# Minibinder design against a Neisseria elongata periplasmic protein

The target is a periplasmic protein from Neisseria elongata, possibly just one domain of it.

Target sequence: MKEIILISMVCLLSAVTIHAKNTETVTQPTEDSVILPQSSQKITRGQAEEIAEYFPAEEQAIILLEKFAQWDLSKNHPSFQLNNKNLAIIHSEVEEYIHSLRHLPNSTKKAYADVFEEIIFQQDAQSFLQADNKNDHPLMKNLLNGELSVVVIYKIYMDWLIETYHVDMMRKILERRFNLSVH

Starting binder sequence: ELPRWRRYLERILKKRDPAVYERFQLFADFVDFFLDNDDDDDDDDDDDDLRRNLRRARDDLRELLDDAR

Predicted complex (target, then binder):
Amino acid sequence: MKEIILISMVCLLSAVTIHAKNTETVTQPTEDSVILPQSSQKITRGQAEEIAEYFPAEEQAIILLEKFAQWDLSKNHPSFQLNNKNLAIIHSEVEEYIHSLRHLPNSTKKAYADVFEEIIFQQDAQSFLQADNKNDHPLMKNLLNGELSVVVIYKIYMDWLIETYHVDMMRKILERRFNLSVH
Amino acid sequence: ELPRWRRYLERILKKRDPAVYERFQLFADFVDFFLDNDDDDDDDDDDDDLRRNLRRARDDLRELLDDAR
Repeated sequence: MKEIILISMVCLLSAVTIHAKNTETVTQPTEDSVILPQSSQKITRGQAEEIAEYFPAEEQAIILLEKFAQWDLSKNHPSFQLNNKNLAIIHSEVEEYIHSLRHLPNSTKKAYADVFEEIIFQQDAQSFLQADNKNDHPLMKNLLNGELSVVVIYKIYMDWLIETYHVDMMRKILERRFNLSVH
Repeated sequence: ELPRWRRYLERILKKRDPAVYERFQLFADFVDFFLDNDDDDDDDDDDDDLRRNLRRARDDLRELLDDAR
């Protein structure tokens, strides 16, 4: 895995984080908007932030970091077995780590709002924000398991893994917990 | 008609940023691990949908990366 990719994704996330105080709702200028269907109009930042409030950010962070930790241990320790006992330990350590990060929901919510602003269109957002049962709404199912989940997982997981030393800390925690040699 | 995720990724890839190309490779490798090391005997219908979309995305992403070279 190349560090150059990781550094570049951190730079993109850092730029967004630095502009977190951006008070302007800047709809992008009309760049080739004539091609898009009328229902494909981008949502506002306010709508994206409101949708992000309903997104299960902490649960998703646990799931994604757990999968990354499994991947990382397998690459760095080829003899390490991902059996049920070890998977349960990894899950417990990741869950405890994420719960210890009291600021994760806030910074993660901004990252989700950034992604949602890019991939969710007005038709879906208006339907969602007007719905009584948002947890069962097709948009939320799409963001968690549908086509849109691919973009969510790509941007937030890759950017989150690259931006923070949390991945390095989790590796050290697990290597110590499993008594694994450092290479 | 292309899925939204594919149109999104194609738009980003058209910027011809080498860092974006490498990020897509990393994502594809992660998805390979996710699909290869999860139990195919699925107890949750939502997990089936996620795996199917990730498999589809991995295949399409590698096609896009090959075409962008």

All structures and binding effects here are computational predictions, not experimental measurements.

## Round 1

What happens with L50F, when the binder's helix 3 leucine rests against target N145? The design ranks worse and is set aside. The phenylalanine keeps N145 and also reaches target I153, so the contacts alone do not explain the drop.

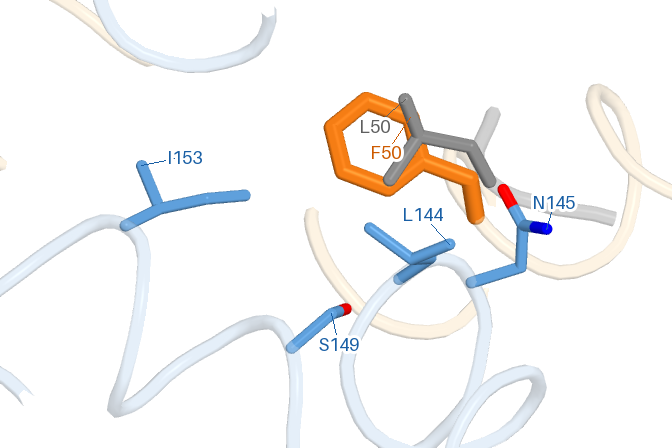
L50F beside target N145 and I153, with the old side chain in gray, the new one in orange and target residues in blue. Each close-up shows one of several predicted models, with close polar atoms joined by dashes; only those that persist from model to model count as bonds in the text.

## Round 2

How does F24Y affect a helix 2 ring that lies against target Y154? Predicted binding is weaker, so the starting design stays. The new hydroxyl hydrogen-bonds to Y154, but the binder moves and its Y8 loses target I119, which may outweigh the bond.

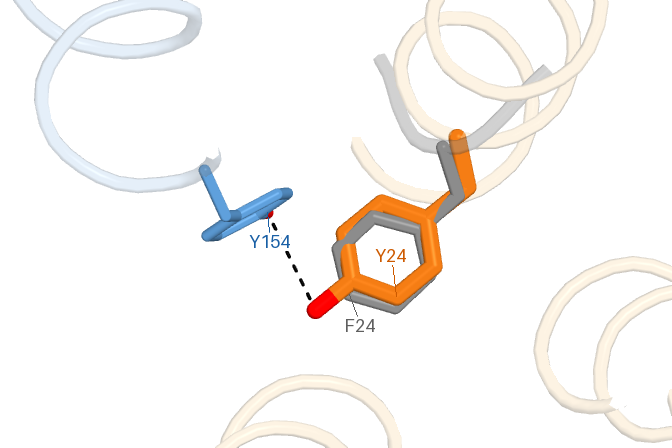
F24Y near target Y154, with the old binder overlaid on the new pose.

## Round 3

What does L26G do by removing a helix 2 side chain that touches target W71? Predicted affinity increases, and this design becomes the current lead. The binder settles differently, and the backbones of its G26 and F27 both hydrogen-bond to target Y157. Removing the leucine probably allows this approach.

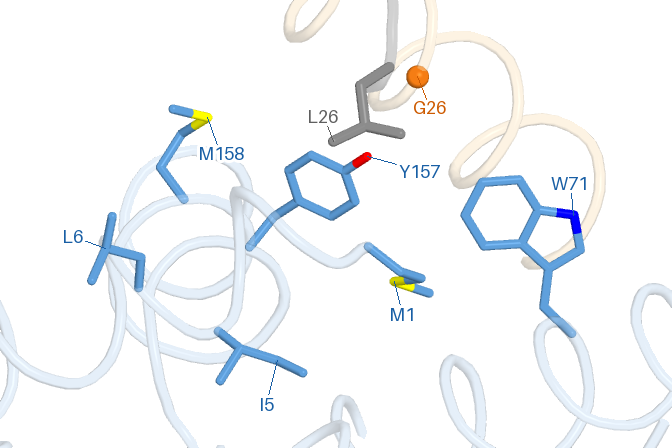
L26G with target W71, Y157 and M158.

## Round 4

How do Y8F, F30V, F33L and L50V fare together? In helix 1, binder Y8 touches target E118, I119, V151 and Y154. F30 meets target K67, F68, W71, Y157 and L161, F33 meets target Q70, W71 and L82, and L50 sits at target N145.

The design ranks far worse and is dropped. It cannot be placed on the target with confidence. Shrinking two well-connected rings is a plausible cause, though no replacement is isolated.

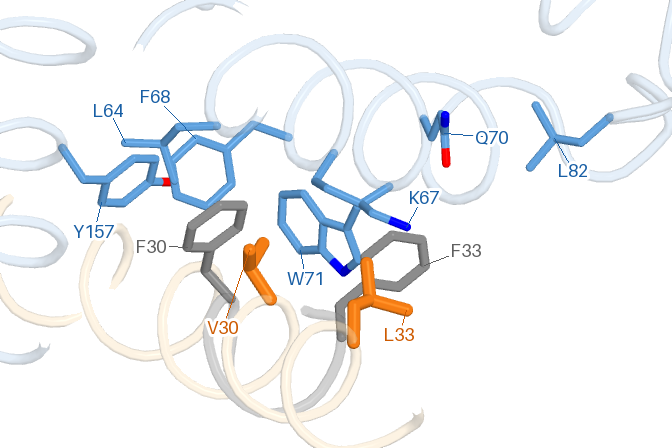
F30V and F33L among target K67, F68, Q70, W71, L82 and Y157.

## Round 5

What comes of Y8W, I12L, G26D and F33M? Binder Y8 and F33 have the partners just described, I12 grazes target Y154, and G26 bonds to target Y157.

The set is predicted to be harmful, leaving the current lead in place. As the binder shifts, W8 keeps only target V151 and Y154, L12 and D26 find no steady partner, and M33 meets target F68 and W71. Two salt bridges also disappear, so the cost may be spread widely.

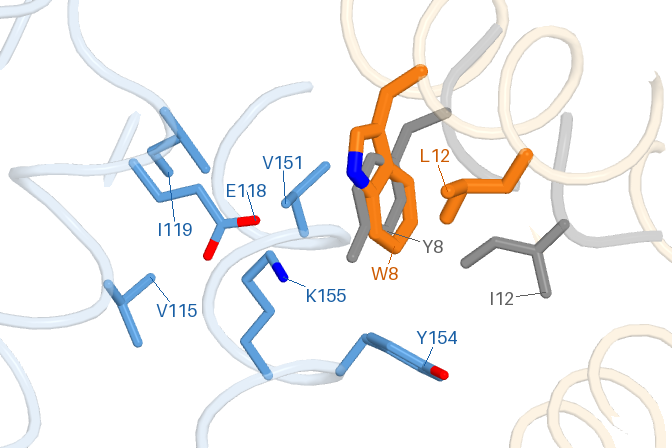
Y8W and I12L near target E118, I119, V151 and Y154.

## Round 6

How does L50F behave in the current lead, where the leucine touches target N145 and shares a backbone hydrogen bond with it? Predicted affinity decreases sharply, and the leucine stays. The ring again reaches target I153, but the backbone bond goes and binder Y8 loses target E118 and I119. Bulk here may disturb how the helices sit.

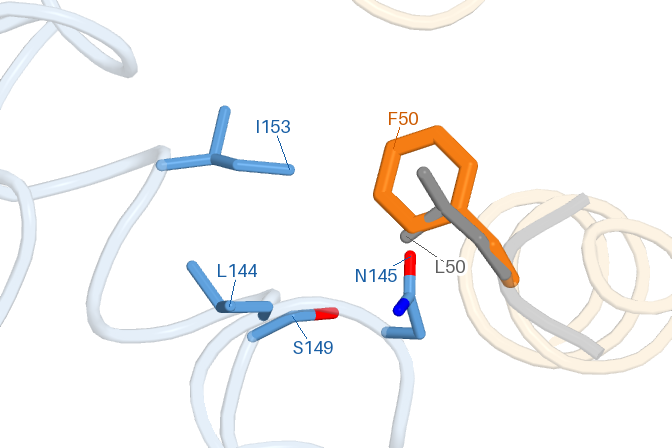
L50F with target L144, N145, S149 and I153.

## Round 7

What is the effect of A57L, at a helix 3 alanine facing target V150? This variant is predicted to bind far worse and is discarded. The leucine still touches V150, but the binder moves, and its R4 loses target I119, D124 and L148. The larger side chain probably wedges a close fit apart.

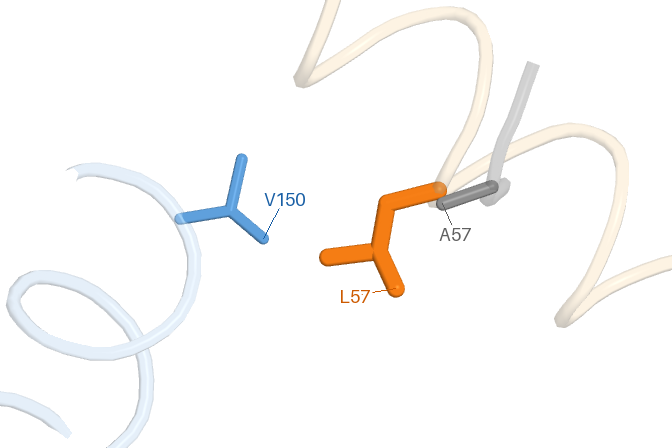
A57L against target V150, with the old binder overlaid on the new pose.

## Round 8

Does D49E matter, given that this helix 3 aspartate only brushes target N145? It is predicted to be harmless but no improvement, and is not adopted. The longer glutamate lies more fully against N145, apparently to little effect.

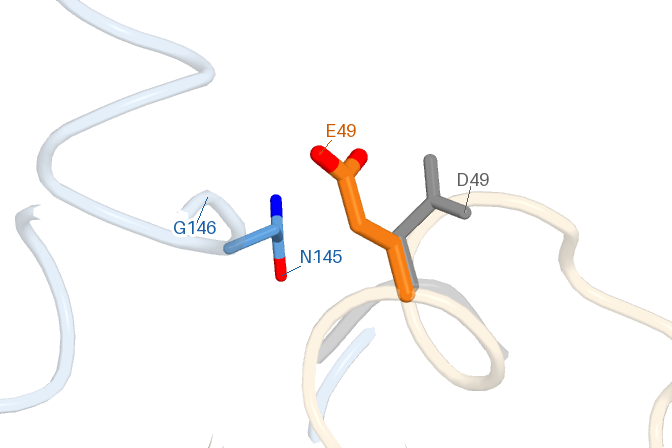
D49E beside target N145 and G146.

## Round 9

What follows from F24P, which replaces the binder ring lying on target Y154? The design ranks worse, so the current lead stands. Proline hardly reaches Y154, and in a shifted pose binder W5 and I12 gain that residue while L9 loses it. Proline lacks a backbone NH and may distort helix 2.

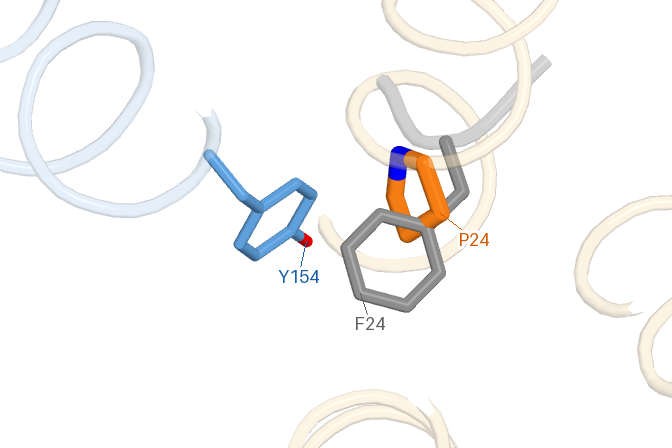
F24P near target Y154, with the old binder overlaid on the new pose.

## Round 10

How does L9F change a helix 1 position that touches target Y154? It is predicted to be helpful and joins the current lead. The ring spans target V150 and Y154, likely covering this hydrophobic patch more fully. Binder R4 also trades target F121 for E147, and Y8 trades target E118 and I119 for K155.

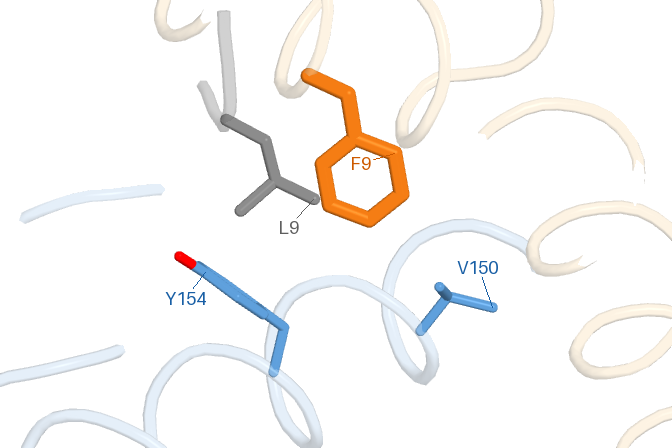
L9F with target V150 and Y154.

## Round 11

What do F24A, G26F, D47N and D49E do together? Binder F24 rests on target Y154, G26 now only skims target W71 and Y157, and D47 and D49 brush target N145.

Predicted binding is stronger, and all four enter the current lead. F26 nestles among target F68, W71, M158 and I162, E49 lies against N145, and A24 and N47 make only faint contact. The binder shifts, bringing its I12 onto Y154 and its R23 into a salt bridge with target D159.

Filling the hydrophobic site at position 26 is a plausible reason, but remains untested alone. Since glycine beat leucine there, shape and pose probably matter more than size.

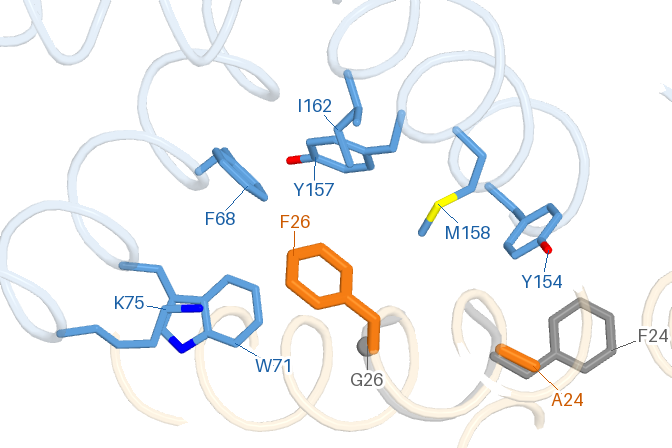
G26F and F24A with target F68, W71, Y154, M158 and I162.

## Round 12

Where do Y8F, F27Y, F34M and D38G take the design? Binder Y8 touches target V151, Y154 and K155, and F27 touches target I153, Y154 and M158. F34 leans on target K67, which loop residue D38 only grazes.

The ranking is about the same, and the set is not kept. F8 retains all of Y8's partners, suggesting that the hydroxyl is dispensable. Y27 loses M158 but hydrogen-bonds to the backbone of target V150, while M34 and G38 hardly reach K67. Gains and losses may cancel.

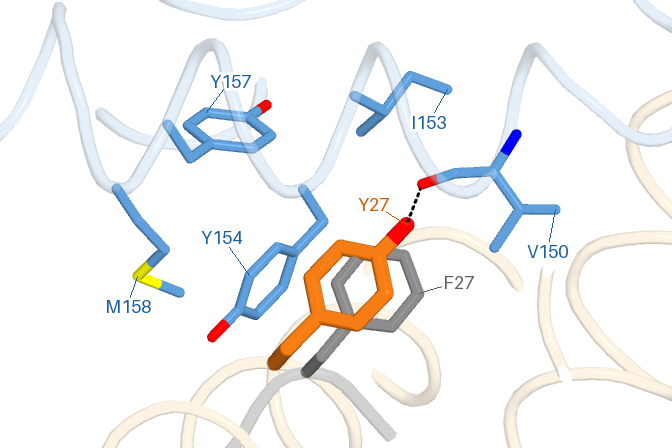
F27Y among target V150, I153, Y154 and M158.

## Round 13

What about F9Y, I12M, F33Y and D38S? Binder F9 covers target V150 and Y154, I12 meets Y154, F33 meets target Q70, W71 and L82, and D38 grazes target K67.

Predicted binding is much weaker, so the current lead is unchanged. The binder shifts, and its Y9 keeps only a trace of contact with V150. Y33 hydrogen-bonds to Q70 but loses L82, while M12 and S38 keep their predecessors' partners. Hydroxyls may suit these hydrophobic sites poorly, though neither is tested alone.

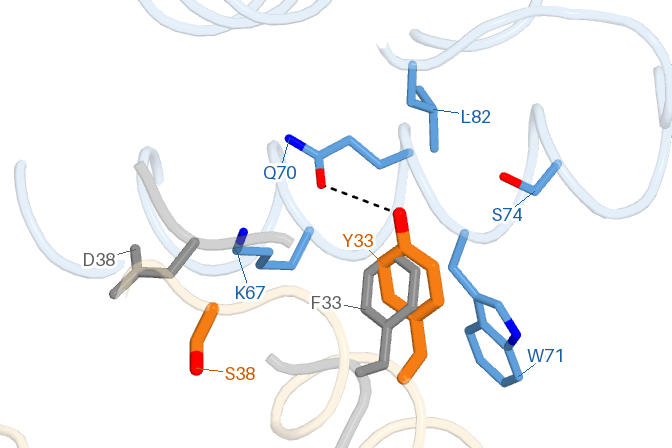
F33Y and D38S with target K67, Q70, W71 and L82.

## Round 14

How does the binder respond to W5H, R11P, F26R and N47D? Its W5 touches target E147 and V150, and F26 sits among target F68, W71, M158 and I162. R11 and N47 lightly brush target P29 and N145, respectively.

This combination ranks worse and is left behind. H5 keeps only V150, R26 keeps only W71, P11 has no steady partner, and D47 still brushes N145. Lost aromatic packing or a proline within helix 1 could be responsible.

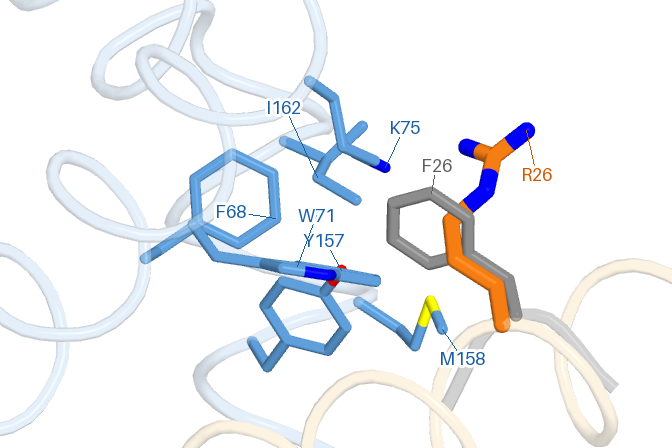
F26R among target F68, W71, M158 and I162.

## Round 15

What results from R4N, A24I, F34M and N53Y? In helix 1, binder R4 forms a salt bridge with target D124, hydrogen-bonds to target I119 and E147, and lies against target F121 and L148. A24 grazes target Y154, F34 meets target K67, and N53 bonds to the backbone of target N145 and G146.

Predicted affinity decreases greatly, and the current lead stays. N4 retains only I119 and F121. I24 gains contact with Y154, M34 keeps K67, and Y53 bonds to G146 and E147. The binder shifts, and its E49 and L50 leave N145. Losing arginine's reach and charge is a likely contributor, though unproven.

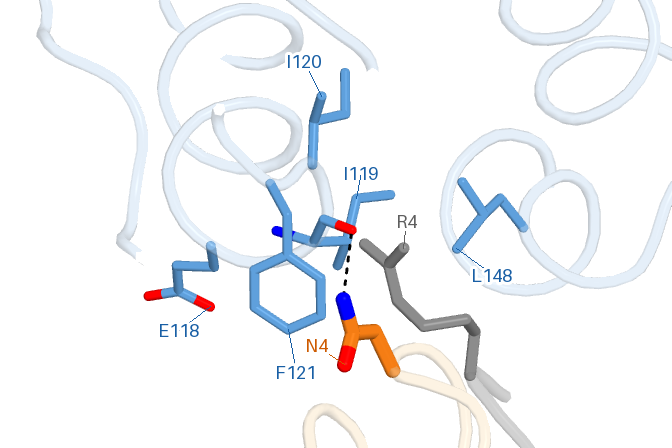
R4N near target I119, F121 and L148, with the old binder overlaid on the new pose.

## Round 16

Does N37H affect a helix 2 residue whose backbone hydrogen-bonds to target K67? Predicted binding is essentially unchanged, and the asparagine stays. Histidine keeps the bond, which presumably depends little on the side chain.

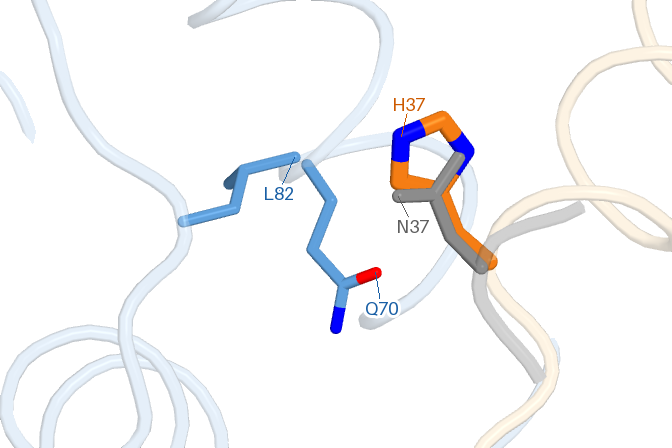
N37H near target Q70 and L82.

## Round 17

What does D39P do at a binder loop position with no steady target partner? The replacement is predicted to be harmless, without displacing the current lead. Proline just brushes target K67, probably too lightly to matter.

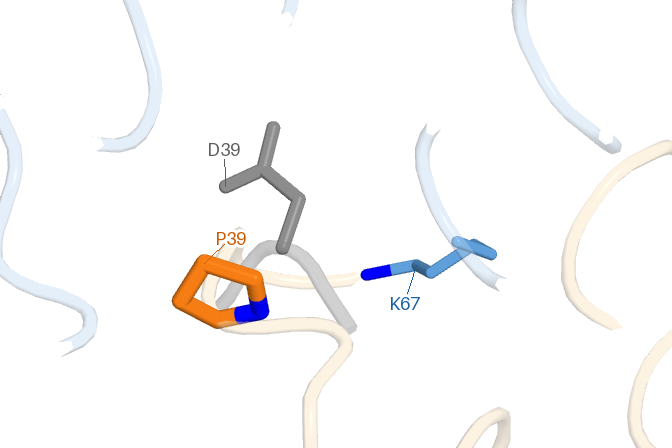
D39P near target K67.

## Round 18

How does D38E affect a binder loop residue that grazes target K67? The design ranks about the same and is not carried forward. Glutamate keeps the charge and the faint contact, so the extra length seems to add little.

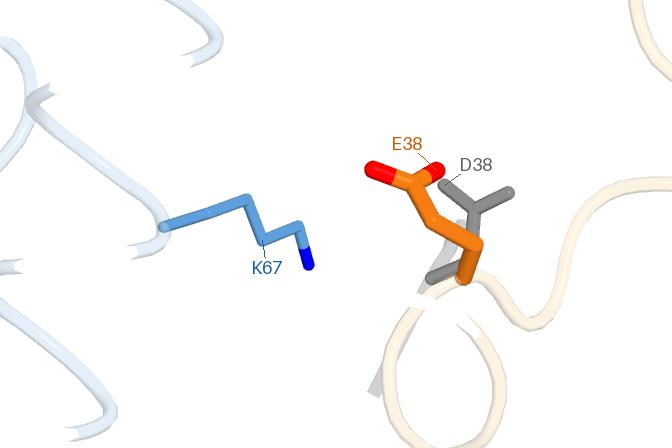
D38E near target K67.

## What the predictions favor

The best design comes from round 11. It carries L9F, F24A, L26F (by way of glycine), D47N and D49E, ranks far better than the start, and has a confidently predicted interface.

Final binder sequence: ELPRWRRYFERILKKRDPAVYERAQFFADFVDFFLDNDDDDDDDDDNDELRRNLRRARDDLRELLDDAR

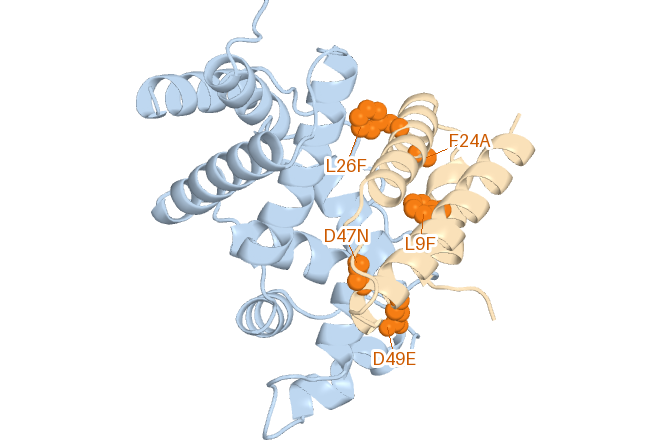
The whole final complex, with the target in pale blue, the binder in pale orange and side chains that differ from the start as orange spheres.

The predictions favor aromatic side chains over two hydrophobic patches. Binder F26, F30 and F33 surround target W71 and collectively reach target F68, L82, Y157, M158 and I162. Binder W5, Y8, F9 and F27, helped by I12, cover the patch formed by target V150, V151, I153 and Y154. Of these side chains, only F9 has its benefit shown by a single replacement.

Polar contacts complete the modelled interface. Binder R4, R23 and D46 form salt bridges with target D124, D159 and K141, respectively, and N53 bonds to the backbone of target N145 and G146. Position 4 appears to need a long, positive side chain, while positions 37 to 39 tolerate the replacements tried.

The predictions argue against phenylalanine at binder position 50, leucine in place of the small A57, and tyrosine or proline at 24. More tentatively, because the evidence comes from combined replacements, they disfavor charge at 26, hydroxyls at 9 and 33, and smaller side chains at 30 and 33.